# Shaping a minibinder against a contact-dependent growth inhibition immunity protein

The target was an immunity protein from a contact-dependent growth inhibition system of Pseudomonadota.

Target sequence: MFDDNGKGYSACAKINGDFLCIYTTSGLGLVALDTSSPTYFLEPDAEDSKVGEAVISALSKSRTLSADEYGDFFNREVSKNRYLTWVAGIMHKYGYKNKQNLFRKMKSSSIQYVHGRITFSPSHHEKLESWSGDGLTDADDVILPASSSPAEIGAGLRLAFERCK

Starting binder, 65 residues long: MSEERKGYLLVASKRLFIFGVELSKVPQYIPYDDEEEAKRIAEFIEEYVKEEFGDDEVKVEVRRV

Backbone model:
């Protein structure tokens, strides 16, 4: 496992009937899709060890941004285009004709590594392209030691998806 | 000497995942023990969420560790 920087590393995982994807998020407090790192695409039923390896890799590439870097990364047009390009790429890869088919049944879990722990936070699918913590509390988080094996990490993410609403 | 635990926590009042952007309730440390930088980031987050997502109820607290 990579060094704990005290500020945290983050990633996000999303799953639907066609794929499980895991991607790096970067920022500080507010984080967003970081396309300078790859998105990992796996089969929805991929082995837990493969899922865990992708989680570790995505977390390791997370960047903690300074206040000065924040404005460039979260520049309105840059951030919007980054997201739209990422969505378009997924739709092309899997042959989706519209966003409804991509997002309708999608579950999302945030992932954070800090202070020797990996935390998976389940979410509530609030609108087509948005998730929140509504109906969930910190007790619903899946927390693992950073020393967990890739298989244990993959199983932890699976449990978080089961807790999504 | 411990140099790892100085700083500020950013504590958000709720979690959001919208259009590739996530606001987390997990506390974050601000490097270099710089309170003004922590406040700048907290204010940026509140304004971003208000302007981009229309949610003016999100608060981000700066808390000394």
């Amino acid at each position: 496992m990579f060094d704990d920087n005290g500020k945290g590393y983050s990633a996000c995982a999303k799953i639907n009937g066609d794929f499980l994807c895991i991607y790096t998020t970067s920022g500080l407090g507010l984080v967003a899709l970081d396309t300078s790192s790859p998105t990992y695409f796996l089969e929805p039923d991929a082995e837990d060890s493969k899922v865990g390896e992708a989680v570790i890799s995505a977390l390791s590439k997370s960047r903690t941004l300074s206040a000065d870097e924040y404005g460039d990364f979260f520049n309105r047009e840059v951030s919007k285009n980054r997201y739209l390009t990422w969505v378009a790429g997924i739709m092309h890869k899997y042959g989706y004709k519209n966003k409804q088919n991509l997002f309708r049944k999608m579950k999302s879990s945030s992932i954070q590594y800090v202070h020797g722990r990996i935390t998976f936070s389940p979410s509530h699918h609030e609108k087509l392209e948005s998730w929140s913590g509504d109906g969930l509390t910190d007790a619903d988080d899946v927390i693992l030691p950073a020393s967990s094996s890739p298989a244990e990490i993959g199983a932890g993410l699976r449990l978080a998806f089961e807790r999504c609403k | 000497m411990s140099e790892e635990r100085k700083g500020y926590l950013l504590v958000a009042s709720k979690r959001l995942f919208i259009f590739g952007v996530e606001l987390s309730k997990v506390p974050q440390y601000i490097p270099y023990d710089d309170e003004e930088e922590a406040k700048r980031i907290a204010e940026f987050i509140e304004e971003y969420v208000k302007e981009e997502f229309g949610d003016d109820e999100v608060k981000v607290e700066v808390r000394r560790v």

The site spanned strands, loops and helices. Binder Phe17 and Glu22 made backbone hydrogen bonds to the target's strand residues Trp131 and Val31, respectively. The binder's first helix lay against target Ala67, Tyr70 and Phe74, while nonpolar and aromatic binder side chains gathered around target Leu30.

All structures and binding effects described here came from computational prediction, not from laboratory measurement. Each step mutated the template, meaning the best design up to that point. Residues belong to the binder unless identified as the target's.

## 1. Gly20→Trp and Tyr29→His

The variant carrying Gly20→Trp and Tyr29→His was predicted to be roughly affinity-preserving. Both positions lay in loops. Trp20 kept the backbone hydrogen bond to target Leu33 and added packing against target Tyr83. His29 only grazed target Gly6 and Lys7, whereas the tyrosine had rested on that glycine. Gains and losses may have cancelled, and the template stayed unchanged.

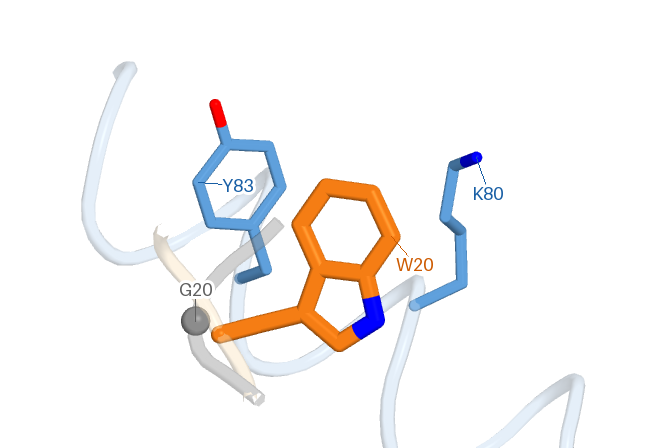
Gly20→Trp near target Lys80 and Tyr83, with the old residue in gray, the new one in orange and the target's residues in blue. Here and below, any dashes link polar atoms that lie close in one sampled model; the text follows the consensus of the predictions, so the two can differ.

## 2. Arg15→Lys and Val26→Ala

Against the target, Arg15→Lys with Val26→Ala made for a better predicted binder. Loop residue Arg15 had hydrogen-bonded to the backbone of target Ser121 and Pro122, and lysine kept only the latter bond. In another loop, the smaller Ala26 gave up most of valine's contact with target Gln112. These thinner contacts did not explain the gain. Both mutations entered the template.

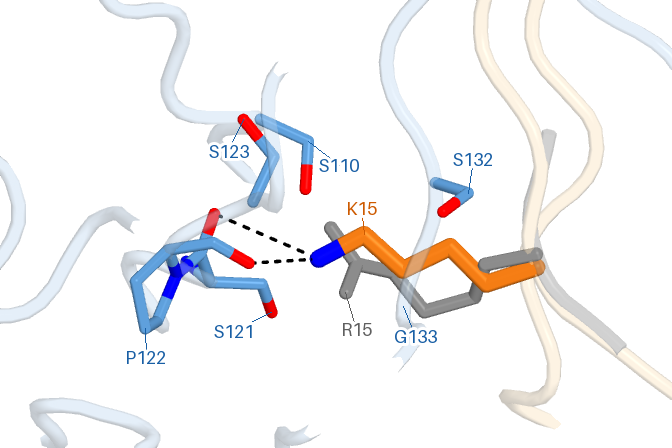
Arg15→Lys beside target Ser121, Pro122 and Ser123.

## 3. Lys15→Asn

Lys15→Asn, when placed in the template, left modelled binding about where it was. The shorter asparagine lost the hydrogen bond to target Pro122 and found no lasting partner, while Glu37 gained a bond to the backbone of target Ala67. Lysine's bond therefore seemed either minor or easily offset. The template kept Lys15.

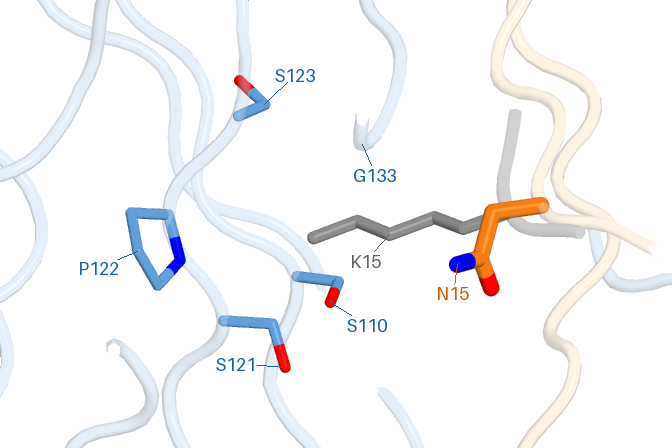
Lys15→Asn near target Ser121, Pro122 and Gly133.

## 4. Leu23→Arg and Tyr48→Trp

The combination of Leu23→Arg and Tyr48→Trp was computed to be affinity-lowering. Leu23, on the third strand, had packed against target Leu30, but arginine merely brushed target Ser110. On the first helix, Trp48 still covered target Leu30 and Phe74, though it traded tyrosine's hydrogen bond to target Ser79 for one to the backbone of target Phe74.

The binder also shifted, and Phe17 lost its backbone pairing with target Trp131. Putting a charge into a nonpolar cluster was a plausible cause, but the larger ring could have contributed. Neither mutation was kept.

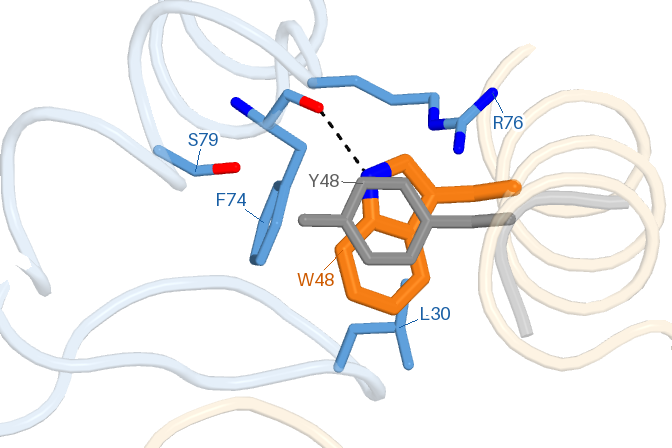
Tyr48→Trp among target Leu30, Phe74, Arg76 and Ser79.

## 5. Lys15→Tyr and Ile30→Leu

Together, Lys15→Tyr and Ile30→Leu made for a better binder in the prediction. In place of lysine's bond to target Pro122, Tyr15 lay against target Ser132 and Gly133 and formed a backbone hydrogen bond with the latter. A flat ring can sit close to such small residues. Loop residue Leu30 contacted target Leu28, as isoleucine had.

Elsewhere, Ser24 paired with the backbone of target Gly29 and Lys25 formed a salt bridge with target Asp138, although Gly20 lost its bond to target Leu33. Neither mutation could be credited alone, and both were carried forward.

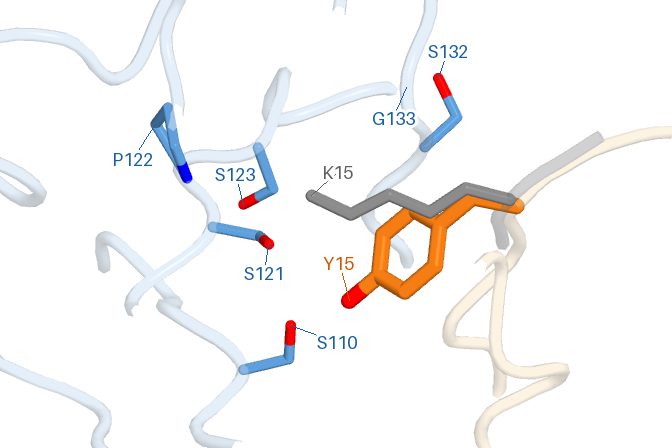
Lys15→Tyr near target Pro122, Ser132 and Gly133.

## 6. Tyr29→Ile and Phe44→Trp

Placing Tyr29→Ile and Phe44→Trp in the template shifted predicted binding very unfavorably. Position 29 was only loosely engaged with either side chain. On the helix, Phe44 had fitted against target Tyr70, Gly71 and Phe74, and tryptophan no longer packed against the glycine. Glu37 and Ile41 also lost interactions with target Ala67, suggesting that the bulkier ring disturbed the seating of the helix. The pair was discarded.

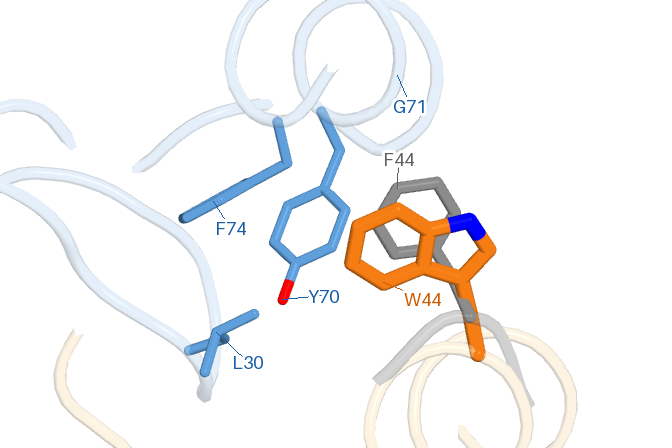
Phe44→Trp beside target Leu30, Tyr70, Gly71 and Phe74.

## 7. Gly20→Ala and Glu37→Arg

The variant with Gly20→Ala and Glu37→Arg was modelled as affinity-lowering. Where glycine had made only glancing contact, Ala20 packed against target Leu33 and Tyr83 and restored the backbone bond to that leucine. Arg37, on the helix, lost glutamate's packing and hydrogen bond with target Ala67.

A carboxylate can accept a hydrogen bond from a backbone amide and an arginine side chain cannot, which may explain part of the decline. The Ser24 and Lys25 interactions gained in step 5 also disappeared. The template was retained.

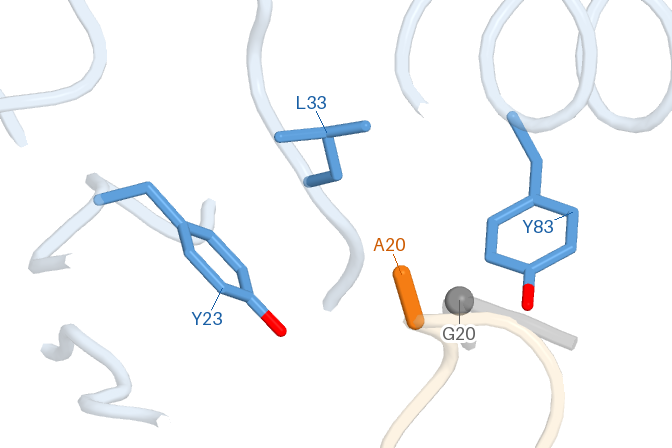
Gly20→Ala near target Tyr23, Leu33 and Tyr83.

## 8. Lys25→Arg

Against the target, Lys25→Arg made for an essentially unchanged binder in the prediction. This loop lysine had formed salt bridges with target Asp138 and Asp141, whereas arginine only skimmed the surface around target Thr137. Such bridges compete with water, so they may have been worth little here. Lys25 stayed.

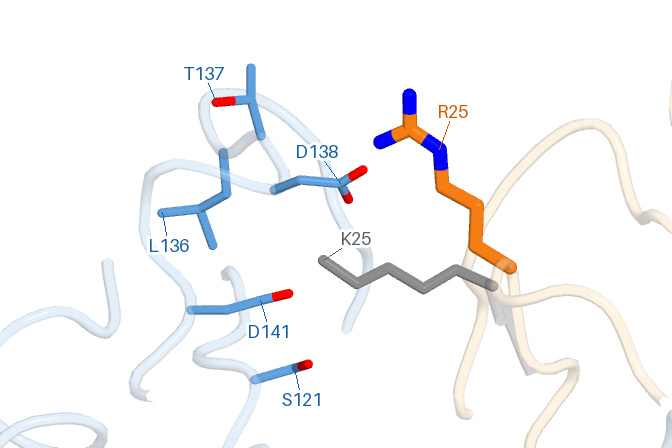
Lys25→Arg near target Thr137, Asp138 and Asp141.

## 9. Tyr48→Glu

Tyr48→Glu, once in the template, shifted computed binding sharply for the worse. Tyrosine had buried its ring against target Leu30 and Phe74 and hydrogen-bonded to target Ser79. The mutant could not be placed reliably on the target, so its contacts were unknown. Replacing an aromatic ring with a charge beside nonpolar side chains probably removed an anchor. The template kept Tyr48.

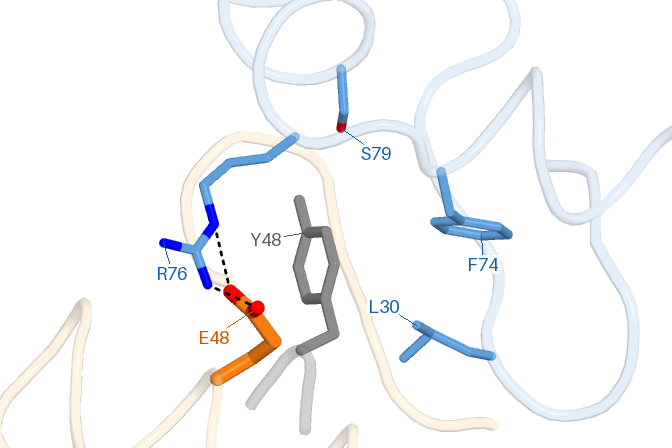
Tyr48→Glu shown with target Leu30, Phe74, Arg76 and Ser79.

## 10. Tyr29→Glu

Variant Tyr29→Glu was predicted to be affinity-enhancing. Tyrosine had hovered near target Gly6 and Leu28, whereas glutamate packed against target His115 and hydrogen-bonded to it. A histidine ring can donate a hydrogen bond to a carboxylate, so the gain probably came from giving a loosely engaged loop a specific partner. Nearby, Pro31 settled onto target Thr64. Glu29 joined the template.

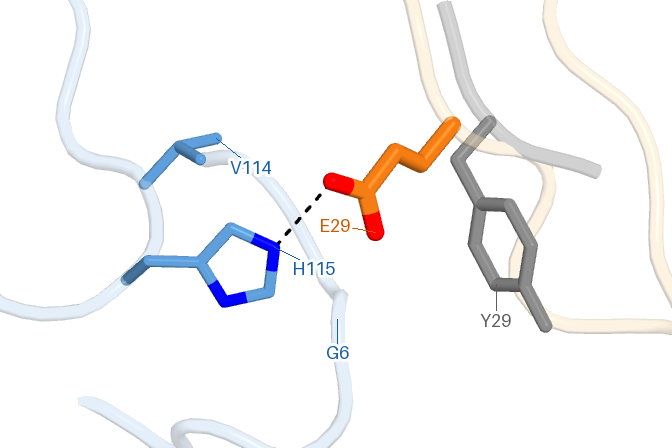
Tyr29→Glu near target Gly6, Val114 and His115.

## 11. Phe19→Leu and Leu30→Ile

Phe19→Leu with Leu30→Ile made for a worse predicted binder. Both loop positions kept their partners: target Tyr83 and Glu129 for residue 19, and target Leu28 for residue 30. Val21 lost contact with target Phe74, while Phe17 regained packing against target Trp131. The contacts gave no clear explanation, although either new side chain may have fitted less snugly. Neither was adopted.

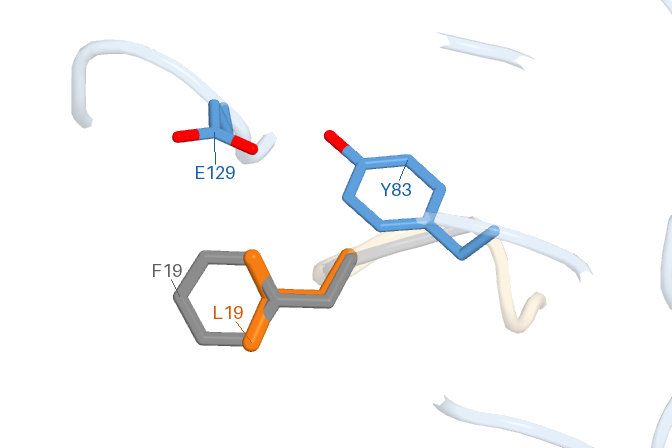
Phe19→Leu beside target Tyr83 and Glu129.

## 12. Tyr8→Lys and Phe17→Glu

Introducing Tyr8→Lys and Phe17→Glu into the template caused a large unfavorable shift in modelled binding. Phe17, on the second strand, had rested against target Cys12 and Lys14. Glutamate instead formed a salt bridge with that lysine, hydrogen-bonded to target Ser108 and packed against target Trp131, keeping the backbone pairing. Leu16 replaced Tyr15 against target Ser132 and Gly133.

Position 8, on the first strand, had no persistent target contact before or after, so any effect there was presumably indirect, perhaps through the binder's fold. Both mutations were dropped.

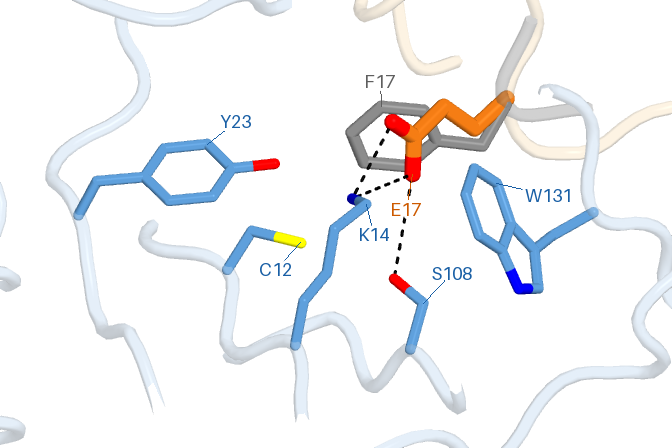
Phe17→Glu among target Cys12, Lys14, Ser108 and Trp131.

## 13. Tyr15→Lys and Phe19→Leu

The variant combining Tyr15→Lys and Phe19→Leu was computed to be strongly affinity-lowering. Lys15 bonded to target Pro122 again but lacked tyrosine's backbone bond to target Gly133. Leu19 kept its packing partners yet lost the backbone bond to target Glu129. As in step 11, Val21 came away from target Phe74. The repeated decline cast suspicion on Leu19, though it was never tested alone. The template did not change.

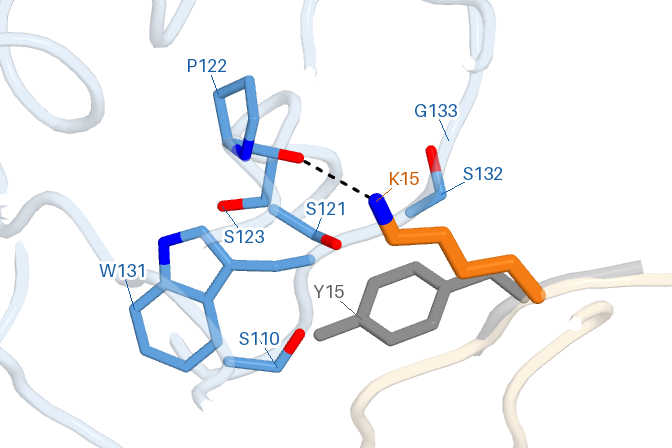
Tyr15→Lys near target Pro122, Ser132 and Gly133.

## 14. Tyr15→Lys and Phe17→Glu

Against the target, Tyr15→Lys with Phe17→Glu made for a binder of about the same predicted strength. Lys15 exchanged the backbone bond to target Gly133 for bonds to target Ser121 and Pro122, and Glu17 again engaged target Lys14 and Ser108. Each mutation had appeared in a much poorer variant, so those losses apparently depended on the accompanying mutation, or these two compensated for each other. The pair was not carried forward.

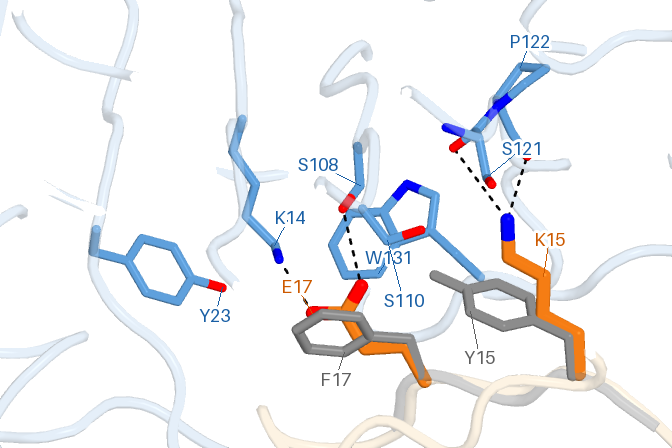
Phe17→Glu and Tyr15→Lys with target Lys14, Ser108, Ser121, Pro122 and Trp131.

## 15. Val11→Ile and Phe17→Glu

Val11→Ile and Phe17→Glu, when placed in the template, left expected binding near its previous level. Position 11, on the first strand, had no stable target contact in either form. Glu17 again replaced ring packing with polar bonds to target Lys14 and Ser108, while Tyr15 lost its hold on target Gly133. This further tolerance of glutamate pointed to Tyr8→Lys as the likelier problem in step 12. The template stood.

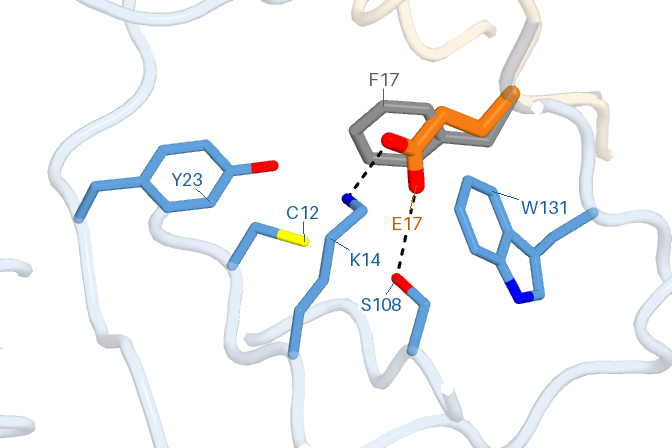
Phe17→Glu beside target Cys12, Lys14, Ser108 and Trp131.

## 16. Leu10→Tyr and Glu51→Asp

The variant with Leu10→Tyr and Glu51→Asp was predicted to be severely affinity-lowering. Leu10, on the first strand, had scarcely reached target Leu28, and tyrosine made no consistent contact. On the helix, the shorter Asp51 kept the salt bridge to target Arg76 but lost the packing against it. Tyr48 also lost its bond to target Ser79. These modest changes did not readily explain so large a drop, and Tyr10 may have strained the binder's own packing. Neither mutation was kept.

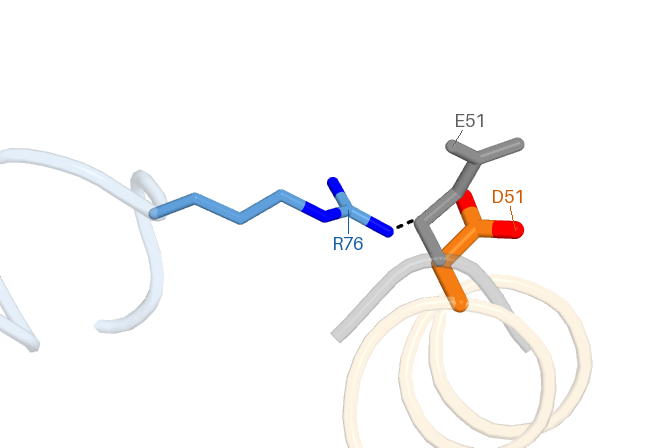
Glu51→Asp next to target Arg76.

## The resulting design and the target's preferences

The best design was the template from step 10, whose predicted binding was far better than that of the starting binder. Its net mutations were Arg15→Tyr, Val26→Ala, Tyr29→Glu and Ile30→Leu.

Final sequence: MSEERKGYLLVASKYLFIFGVELSKAPQELPYDDEEEAKRIAEFIEEYVKEEFGDDEVKVEVRRV

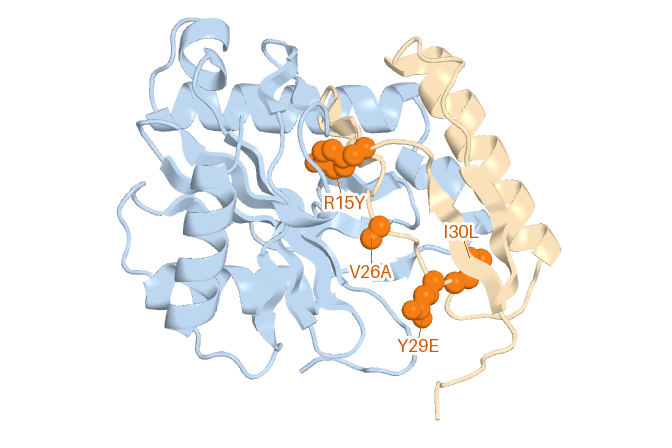
The whole final complex, with the target in pale blue, the binder in pale orange and side chains that differ from the start as orange spheres.

The predictions favored a nonpolar center, with Val21, Leu23, Phe44, Ile45 and Tyr48 covering the patch formed by target Leu30, Tyr70 and Phe74. The evidence was most direct for Tyr48, which offered both a ring and a hydrogen bond. Alongside this patch, backbone bonds from residues 15, 17, 19, 22 and 24 aligned the binder with the target's strands and loops.

At the edges, the clearest predicted preference was for glutamate at 29, facing target His115. The best design also kept Glu37 by target Ala67, and Glu51 and Glu52 by target Arg76. Support for aromatic Tyr15 and Phe19, small Ala26 and aliphatic Leu30 came only from paired mutations. Position 17 could accept phenylalanine or glutamate, and position 25 lysine or arginine.

The predictions argued most directly against glutamate at 48. Less certainly, since these mutations came in pairs, they disfavored arginine at 23 or 37, tryptophan at 44 or 48, leucine at 19 and aspartate at 51. They also favored leaving Tyr8 and Leu10 alone, even though those residues made little or no contact with the target.